Target, thiamine phosphate synthase from Sphingobacterium: MGSITAILPGHLLDNEHEVLLTLFESGLDDLYFRREMTREEILYVYEHIPPHFHNRLILPLAAAQWRHETGFKRYHVKEKQRGVEGLYFEQEEIGDYRFSTAIHGYSAVKTLNDRYEMILVSPLFNSVSKSDYTAMAASERMKFENSSDSIRKIGLGGISLERIIQFPEILQSFDGIALMSGLWQVEDIHATFLKIRKLWKGI

Starting minibinder: MSLAEQARELIREFKRRLVRRYGDNVRIIFAIASEEPDGSREFLLVFLIRLPDGSEERVTLNIYIDPDGNMTVKTNGDYF

This is the structural model for those sequences.
């Protein structure tokens, strides 16, 4: 069945460390630290998240400057950063790292090299608060569904418990889902995650 | 000029300046770049300098080039 990725907001969550450990123990597959991070914050993550969860962590690309201190191997390349992500990784090590990126239209997939392990296909649903942030057209979404590409396709944008219940057909062709406000801006994060996991694994 | 070509030129130029001040014990260890739709560009360059006492110093440059080509450089110390 498909994976679940959580995308952290720019600010710290209340009891973030404990929340993250609870989610990992409950089967969260990937966690993307979508925030500006200092060296000290990256080292805190390294020291306080148990090592057996480290392969589930996705850091912002700039954090790769400290990759030798942490051993983290997975980095997210923002759309505006594509094409230069390997500029100064030392050549002998470049194959050790895996990348993810957000993709808003299918034509951009052709520009990705084989180090890209997954794409966040966005946005799947309209944003309530951003009128200029509308869902990807169905015709464009179908290009991802009909693709023979082997890259993992993770649906992103407006995914919540309610939308999984109401629109499972939009999600069923994806290799995973990615959650942001639909996971973090709820009364009970852990209970919500377990419900989402049960429903998503049943699709 | 492509984003990658400009990054390489900036690396060459700032490495040259550091080598002038600190000698041949300067190497680039990380670089990334991005470009906004308006054509402005942003670069992060990280060099290591091996000092005479055997310690290493990290030099970080944040470089912004606006659409008109005006360059702003911010560093983590006085290295130039």
């Amino acid at each position: 069945m498909g994976s679940i990725t959580a995308i952290l907001p720019g600010h710290l969550l209340d009891n973030e460390h404990e929340v993250l450990l609870t989610l990992f123990e409950s089967g969260l597959d990937d966690l993307y630290f979508r925030r500006e991070m200092t060296r000290e914050e990256i080292l805190y993550v390294y020291e306080h998240i148990p090592p057996h969860f480290h392969n589930r962590l996705i850091l912002p690309l700039a954090a790769a400057q400290w990759r030798h201190e942490t051993g983290f191997k997975r980095y997210h390349v923002k759309e505006k950063q594509r094409g230069v992500e390997g500029l100064y990784f030392e050549q002998e090590e470049i194959g050790d790292y895996r990348f993810s990126t957000a993709i808003h239209g299918y034509s951009a997939v052709k520009t990705l090299n084989d180090r890209y392990e997954m794409i966040l296909v966005s946005p799947l649903f309209n944003s309530v608060s951003k009128s200029d942030y509308t869902a990807m057209a169905a015709s464009e979404r179908m290009k991802f569904e009909n693709s023979s590409d082997s890259i993992r396709k993770i649906g992103l944008g407006g995914i919540s418990l309610e939308r999984i219940i109401q629109f499972p057909e939009i999600l069923q062709s994806f290799d995973g889902i990615a959650l942001m406000s639909g996971l973090w801006q709820v009364e009970d994060i852990h209970a919500t995650f377990l419900k989402i996991r049960k429903l998503w694994k049943g699709i | 000029m492509s984003l990658a070509e400009q990054a390489r030129e900036l690396i060459r130029e700032f490495k040259r300046r550091l080598v002038r001040r600190y000698g041949d014990n300067v190497r680039i260890i990380f670089a990334i770049a991005s470009e906004e739709p308006d054509g402005s560009r942003e670069f992060l360059l990280v060099f290591l300098i091996r000092l005479p006492d055997g310690s290493e110093e990290r030099v970080t440059l944040n470089i912004y080039i606006d659409p008109d080509g005006n360059m702003t450089v911010k560093t983590n110390g006085d290295y130039f």

All structures and binding outcomes here are computed predictions, not measurements.

## Round 1

Q: Could R58F boost the binder's predicted affinity for the target?

A: No, binding is predicted to weaken. Arg58, on the binder's third strand, hydrogen-bonds to target Gln65 and rests against Trp66. Phenylalanine cannot make that bond, and the variant has no reliable predicted pose.

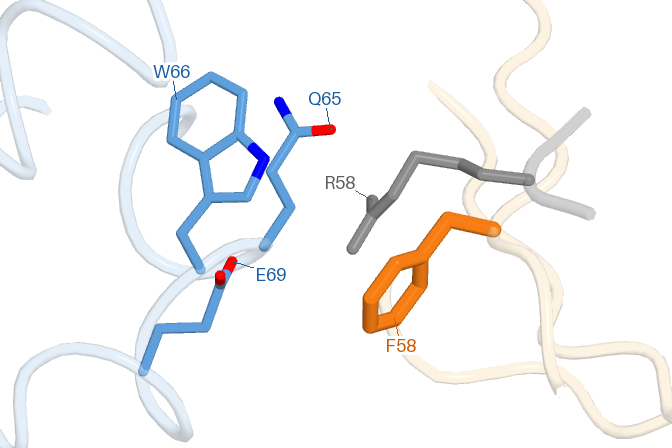
R58F near target Gln65, Trp66 and Glu69, with the old side chain gray, the new one orange and target residues blue. Dashes in these pictures mark polar contacts in a single prediction; some don't hold up in repeat predictions, and the text doesn't count them.

## Round 2

Q: Would R58M compromise the binder's hold on the target?

A: Yes, the hold likely weakens, and the pose is again uncertain. Methionine is long and flexible like arginine, which suggests that reach alone cannot replace the charged, hydrogen-bonding tip. The starting design remains the running best.

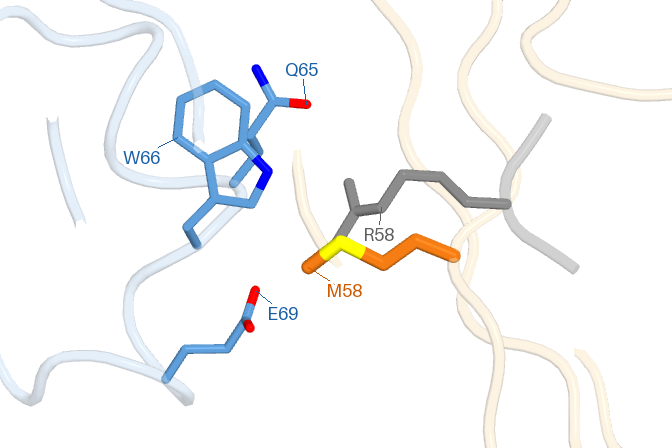
R58M near target Gln65, Trp66 and Glu69.

## Round 3

Q: What happens to binding when the binder carries L44F?

A: It probably deteriorates sharply. Leu44, on the binder's second strand, only grazes target Ala62 and Gln65. With phenylalanine, no dependable pose emerges, perhaps because the ring crowds the interface or the binder's own fold.

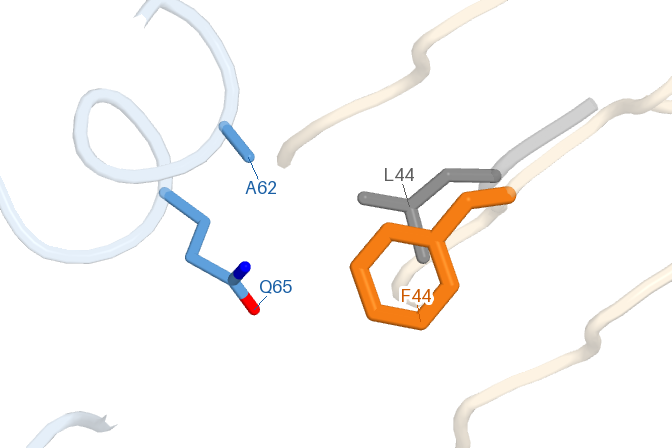
L44F near target Ala62 and Gln65.

## Round 4

Q: Can you tell whether I29V and P37D together damage the interface?

A: No, they are predicted to benefit binding, and both enter the running best. On the binder's first strand, Val29 brushes target Arg67 and Tyr88 just as isoleucine did. In a binder loop, Pro37 had no lasting contact, while Asp37 lightly touches target Lys80. Their opposite charges may help, but neither mutation can be credited alone.

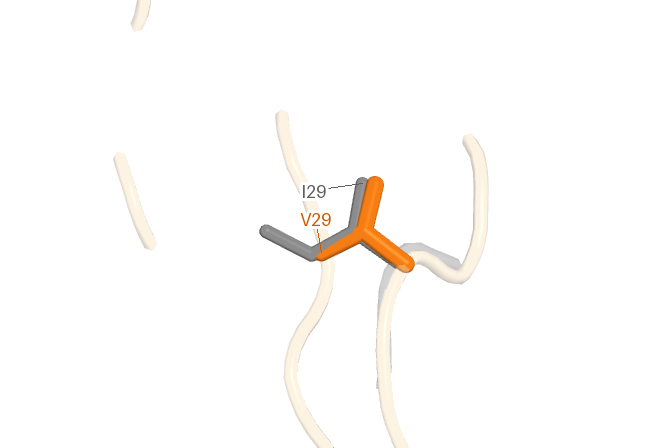
I29V, with no target residue close enough to draw.

## Round 5

Q: Could I28F strengthen predicted binding to the target?

A: No, binding is expected to fall greatly. In the running best, first-strand Ile28 makes no consistent contact with the target, and the phenylalanine variant cannot be placed with confidence. The contacts offer no clear reason.

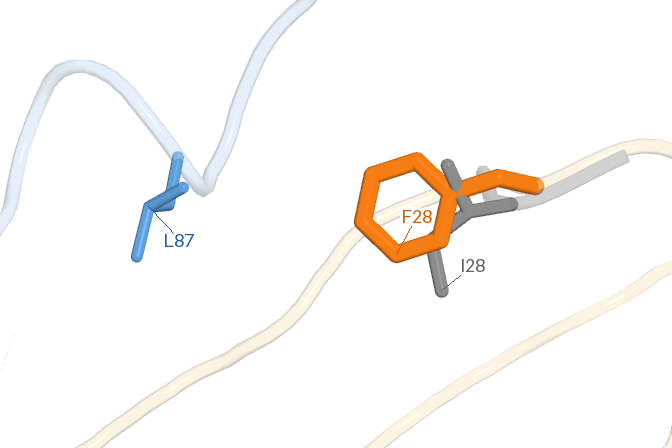
I28F laid onto the earlier design's pose, near target Leu87.

## Round 6

Q: Would L3M with A33W loosen the binder's hold?

A: Yes, probably severely. Leu3, on the binder's first helix, skims target Lys80 and Val84, while first-strand Ala33 skims those two and Gln81. The variant lacks a trustworthy pose. Tryptophan may be too large for alanine's space, though the two mutations' effects cannot be separated.

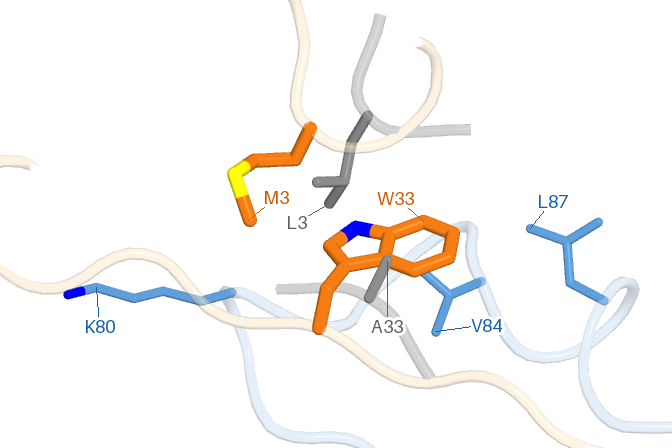
L3M and A33W near target Lys80, Val84 and Leu87.

## Round 7

Q: How does binding respond to I32M?

A: It probably improves, and Met32 joins the running best. This first-strand residue lies against target Leu61 and Ala62, as isoleucine did, but new contacts appear elsewhere. Binder Ala7 meets target Val84, binder Phe30 reaches Leu61, and binder Val29 forms a backbone hydrogen bond to Arg67. A flexible, unbranched side chain may let the strand settle more snugly.

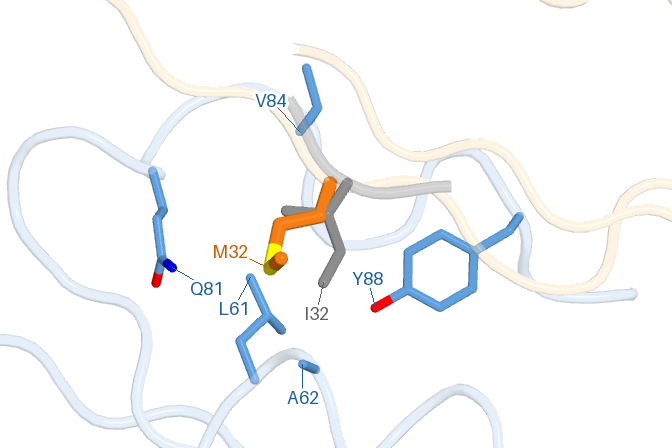
I32M near target Leu61, Ala62, Gln81, Val84 and Tyr88.

## Round 8

Q: Can you tell whether L3Y harms the interface?

A: Binding likely holds about level, so the running best keeps Leu3. Leucine only brushes target Lys80, Arg82 and Val84, whereas tyrosine presses on Val84 and hydrogen-bonds to the Arg82 backbone. Binder Ala31 and Ser34 gain contacts with target Leu87 and Gln81, respectively, but binder Ala7 loses Val84 and binder Ile28 loses a contact it had regained with Tyr88. The changes seem to cancel.

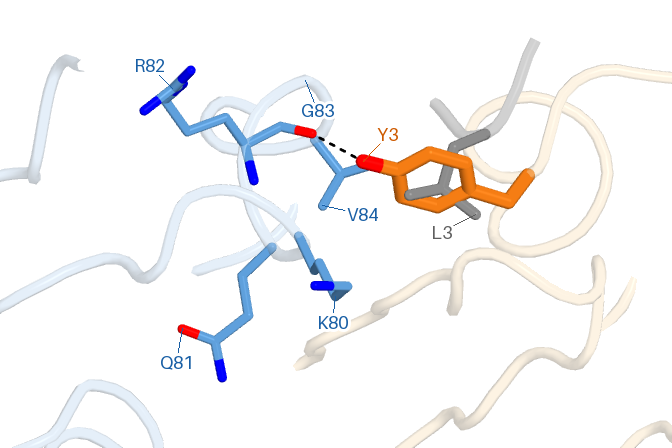
L3Y near target Lys80, Gln81, Arg82, Gly83 and Val84.

## Round 9

Q: Could A33T raise the binder's predicted affinity?

A: No, it likely lowers it. Threonine sits against target Val84, as alanine does in the running best, but binder Ala7 and Ile28 lose their contacts with target Val84 and Tyr88. A larger, partly polar side chain may fit this nonpolar spot less well.

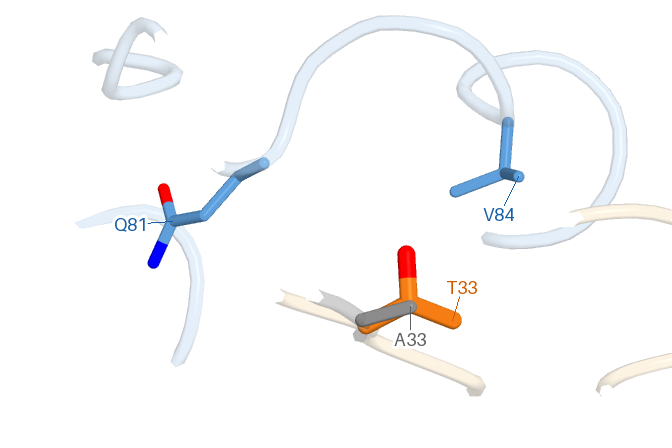
A33T near target Gln81 and Val84.

## Round 10

Q: Would F30H compromise the binder's grip?

A: Yes, likely by a wide margin. Phe30, on the binder's first strand, nestles among target Leu61, Ala62, Ala64, Gln65 and Tyr88. Histidine yields no reliable pose, and its smaller, more polar ring is presumably a poor match for this mostly hydrophobic patch.

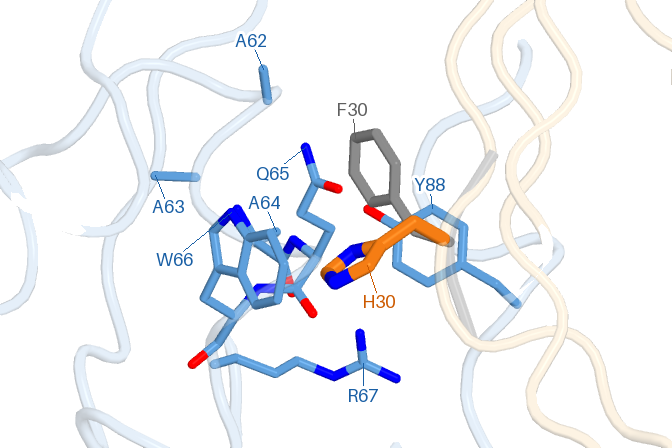
F30H laid onto the earlier design's pose, near target Ala62, Ala63, Ala64, Gln65, Trp66, Arg67 and Tyr88.

## Round 11

Q: What happens to binding with L3Q?

A: It probably deteriorates sharply. Leucine's light contacts with target Lys80, Arg82 and Val84 give way to no steady contact at all. Binder Ala7 also leaves target Val84, and binder Ser34 leaves Lys80. Since tyrosine is tolerated, this position seems to need a sizeable nonpolar surface.

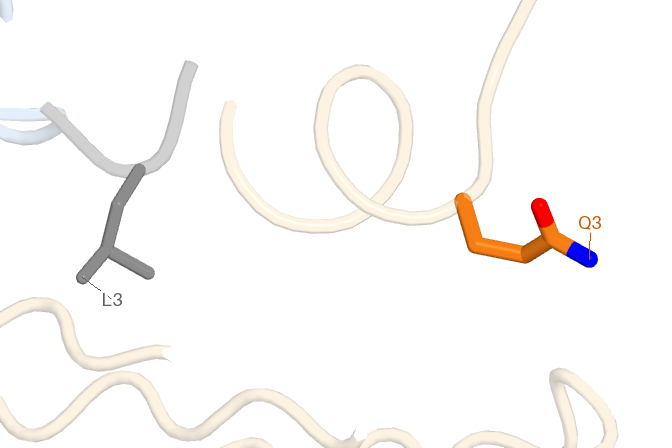
L3Q, with the old binder laid onto the new pose and no target residue close enough to draw.

## Round 12

Q: Can you tell whether F30A with A31W damages the interface?

A: Yes, binding likely suffers badly, and the pose becomes uncertain. F30A removes the ring that fills the patch between target Leu61 and Tyr88. A31W adds bulk where alanine just touches target Val84 and Tyr88. Either could be responsible.

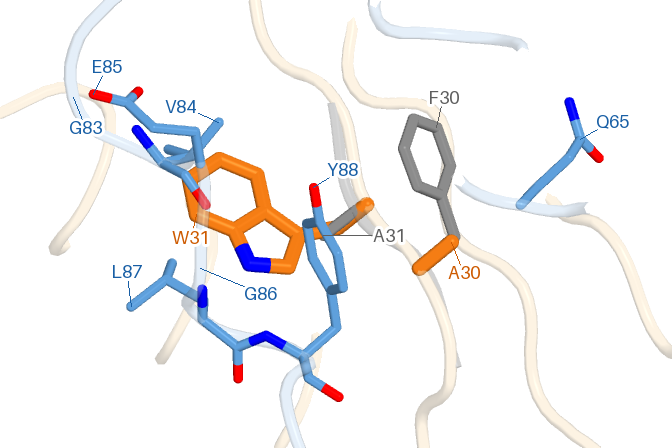
F30A and A31W laid onto the earlier design's pose, near target Gln65, Gly83, Val84, Glu85, Gly86, Leu87 and Tyr88.

## Round 13

Q: Could R27K with F30L boost predicted binding?

A: No, the pair is expected to reduce it greatly. On the binder's first strand, Arg27 grazes target Glu90, while Lys27 grazes His68 instead. Leu30 keeps target Ala62, Gln65 and Tyr88 but misses Leu61 and Ala64, and binder Ala7 loses Val84. Leucine may underfill the patch, although R27K could share the blame.

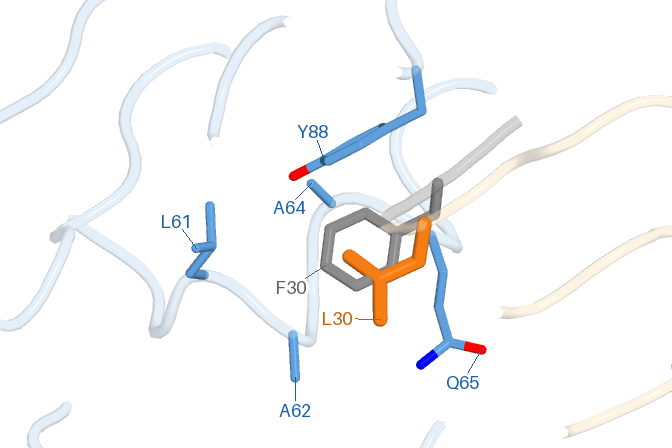
F30L near target Leu61, Ala62, Ala64, Gln65 and Tyr88.

## Round 14

Q: Would R58V weaken the binder's hold?

A: Yes, probably by a great deal. Binder Arg58 hydrogen-bonds to both the side chain and backbone of target Gln65 and leans on Trp66. Valine makes no lasting contact, and binder Ala7 slips off target Val84. Like phenylalanine and methionine, valine lacks the polar tip this site appears to need.

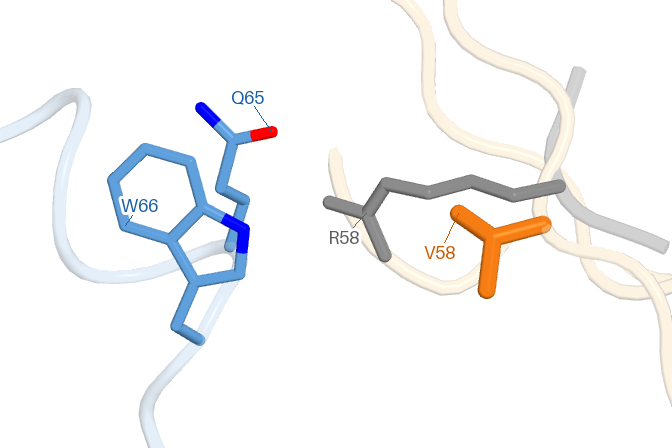
R58V near target Gln65 and Trp66.

## Round 15

Q: What happens when the running best carries I28F?

A: Binding probably improves greatly, and Phe28 is carried forward. Isoleucine contacts only target Tyr88, while the broader ring covers Tyr88, Phe89 and Glu90. Binder Ala31 gains a backbone-to-backbone hydrogen bond with target Tyr88, binder Phe30 reaches Phe89, and binder Leu3 settles on Val84 as binder Ala7 leaves it.

The same mutation fares far worse in round 5, where the only difference is Ile32 in place of Met32. Methionine may seat the strand so that the ring can meet the target's aromatic residues.

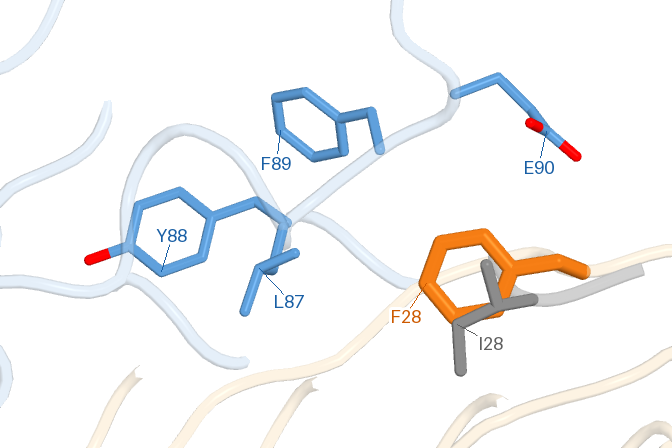
I28F near target Leu87, Tyr88, Phe89 and Glu90.

## Round 16

Q: Can you tell whether M32L harms the interface?

A: Yes, binding likely suffers heavily. Binder Met32 lies against target Leu61 and Ala62, but the leucine variant has no dependable pose. Leucine and isoleucine are both hydrophobic and both trail methionine, suggesting that an unbranched shape matters here.

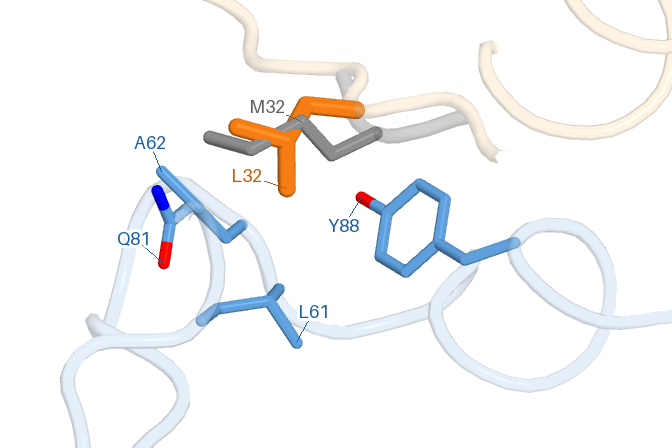
M32L near target Leu61, Ala62, Gln81 and Tyr88.

## What the target wants

The best design comes from round 15 and carries I28F, I29V, I32M and P37D. It is predicted to bind far better than the start, with a confidently modelled interface.

Final sequence: MSLAEQARELIREFKRRLVRRYGDNVRFVFAMASEEDDGSREFLLVFLIRLPDGSEERVTLNIYIDPDGNMTVKTNGDYF

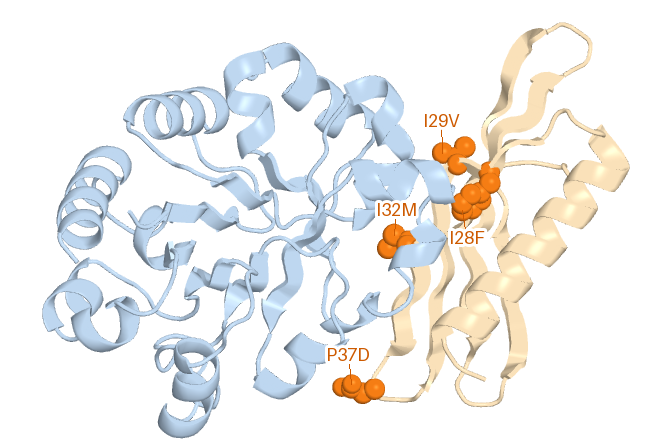
The final complex, with the target pale blue, the binder pale orange and side chains that differ from the start as orange spheres.

The predictions favor an interface carried by the binder's first strand. Phe30 fills the patch formed by target Leu61, Ala62, Ala64, Gln65, Tyr88 and Phe89, and flexible Met32 covers Leu61 and Ala62. With that methionine present, an aromatic ring at binder position 28 suits target Tyr88, Phe89 and Glu90. Near target Val84, the binder does best with small Ala33 and with leucine or tyrosine at position 3.

Polar contacts secure this packing in the model. Binder Val29, Ala31 and Glu35 make backbone hydrogen bonds with target Arg67, Tyr88 and Lys80, respectively, and binder Glu36 forms a salt bridge with Lys80. Binder Arg58 bonds to the target's Gln65 backbone and pairs with Glu69.

In the binder, the predictions argue against nonpolar replacements for Arg58, smaller or more polar residues at 30, branched side chains at 32, glutamine at 3 and added bulk at 33 or 44. They also show that a mutation's value can reverse once a nearby residue changes.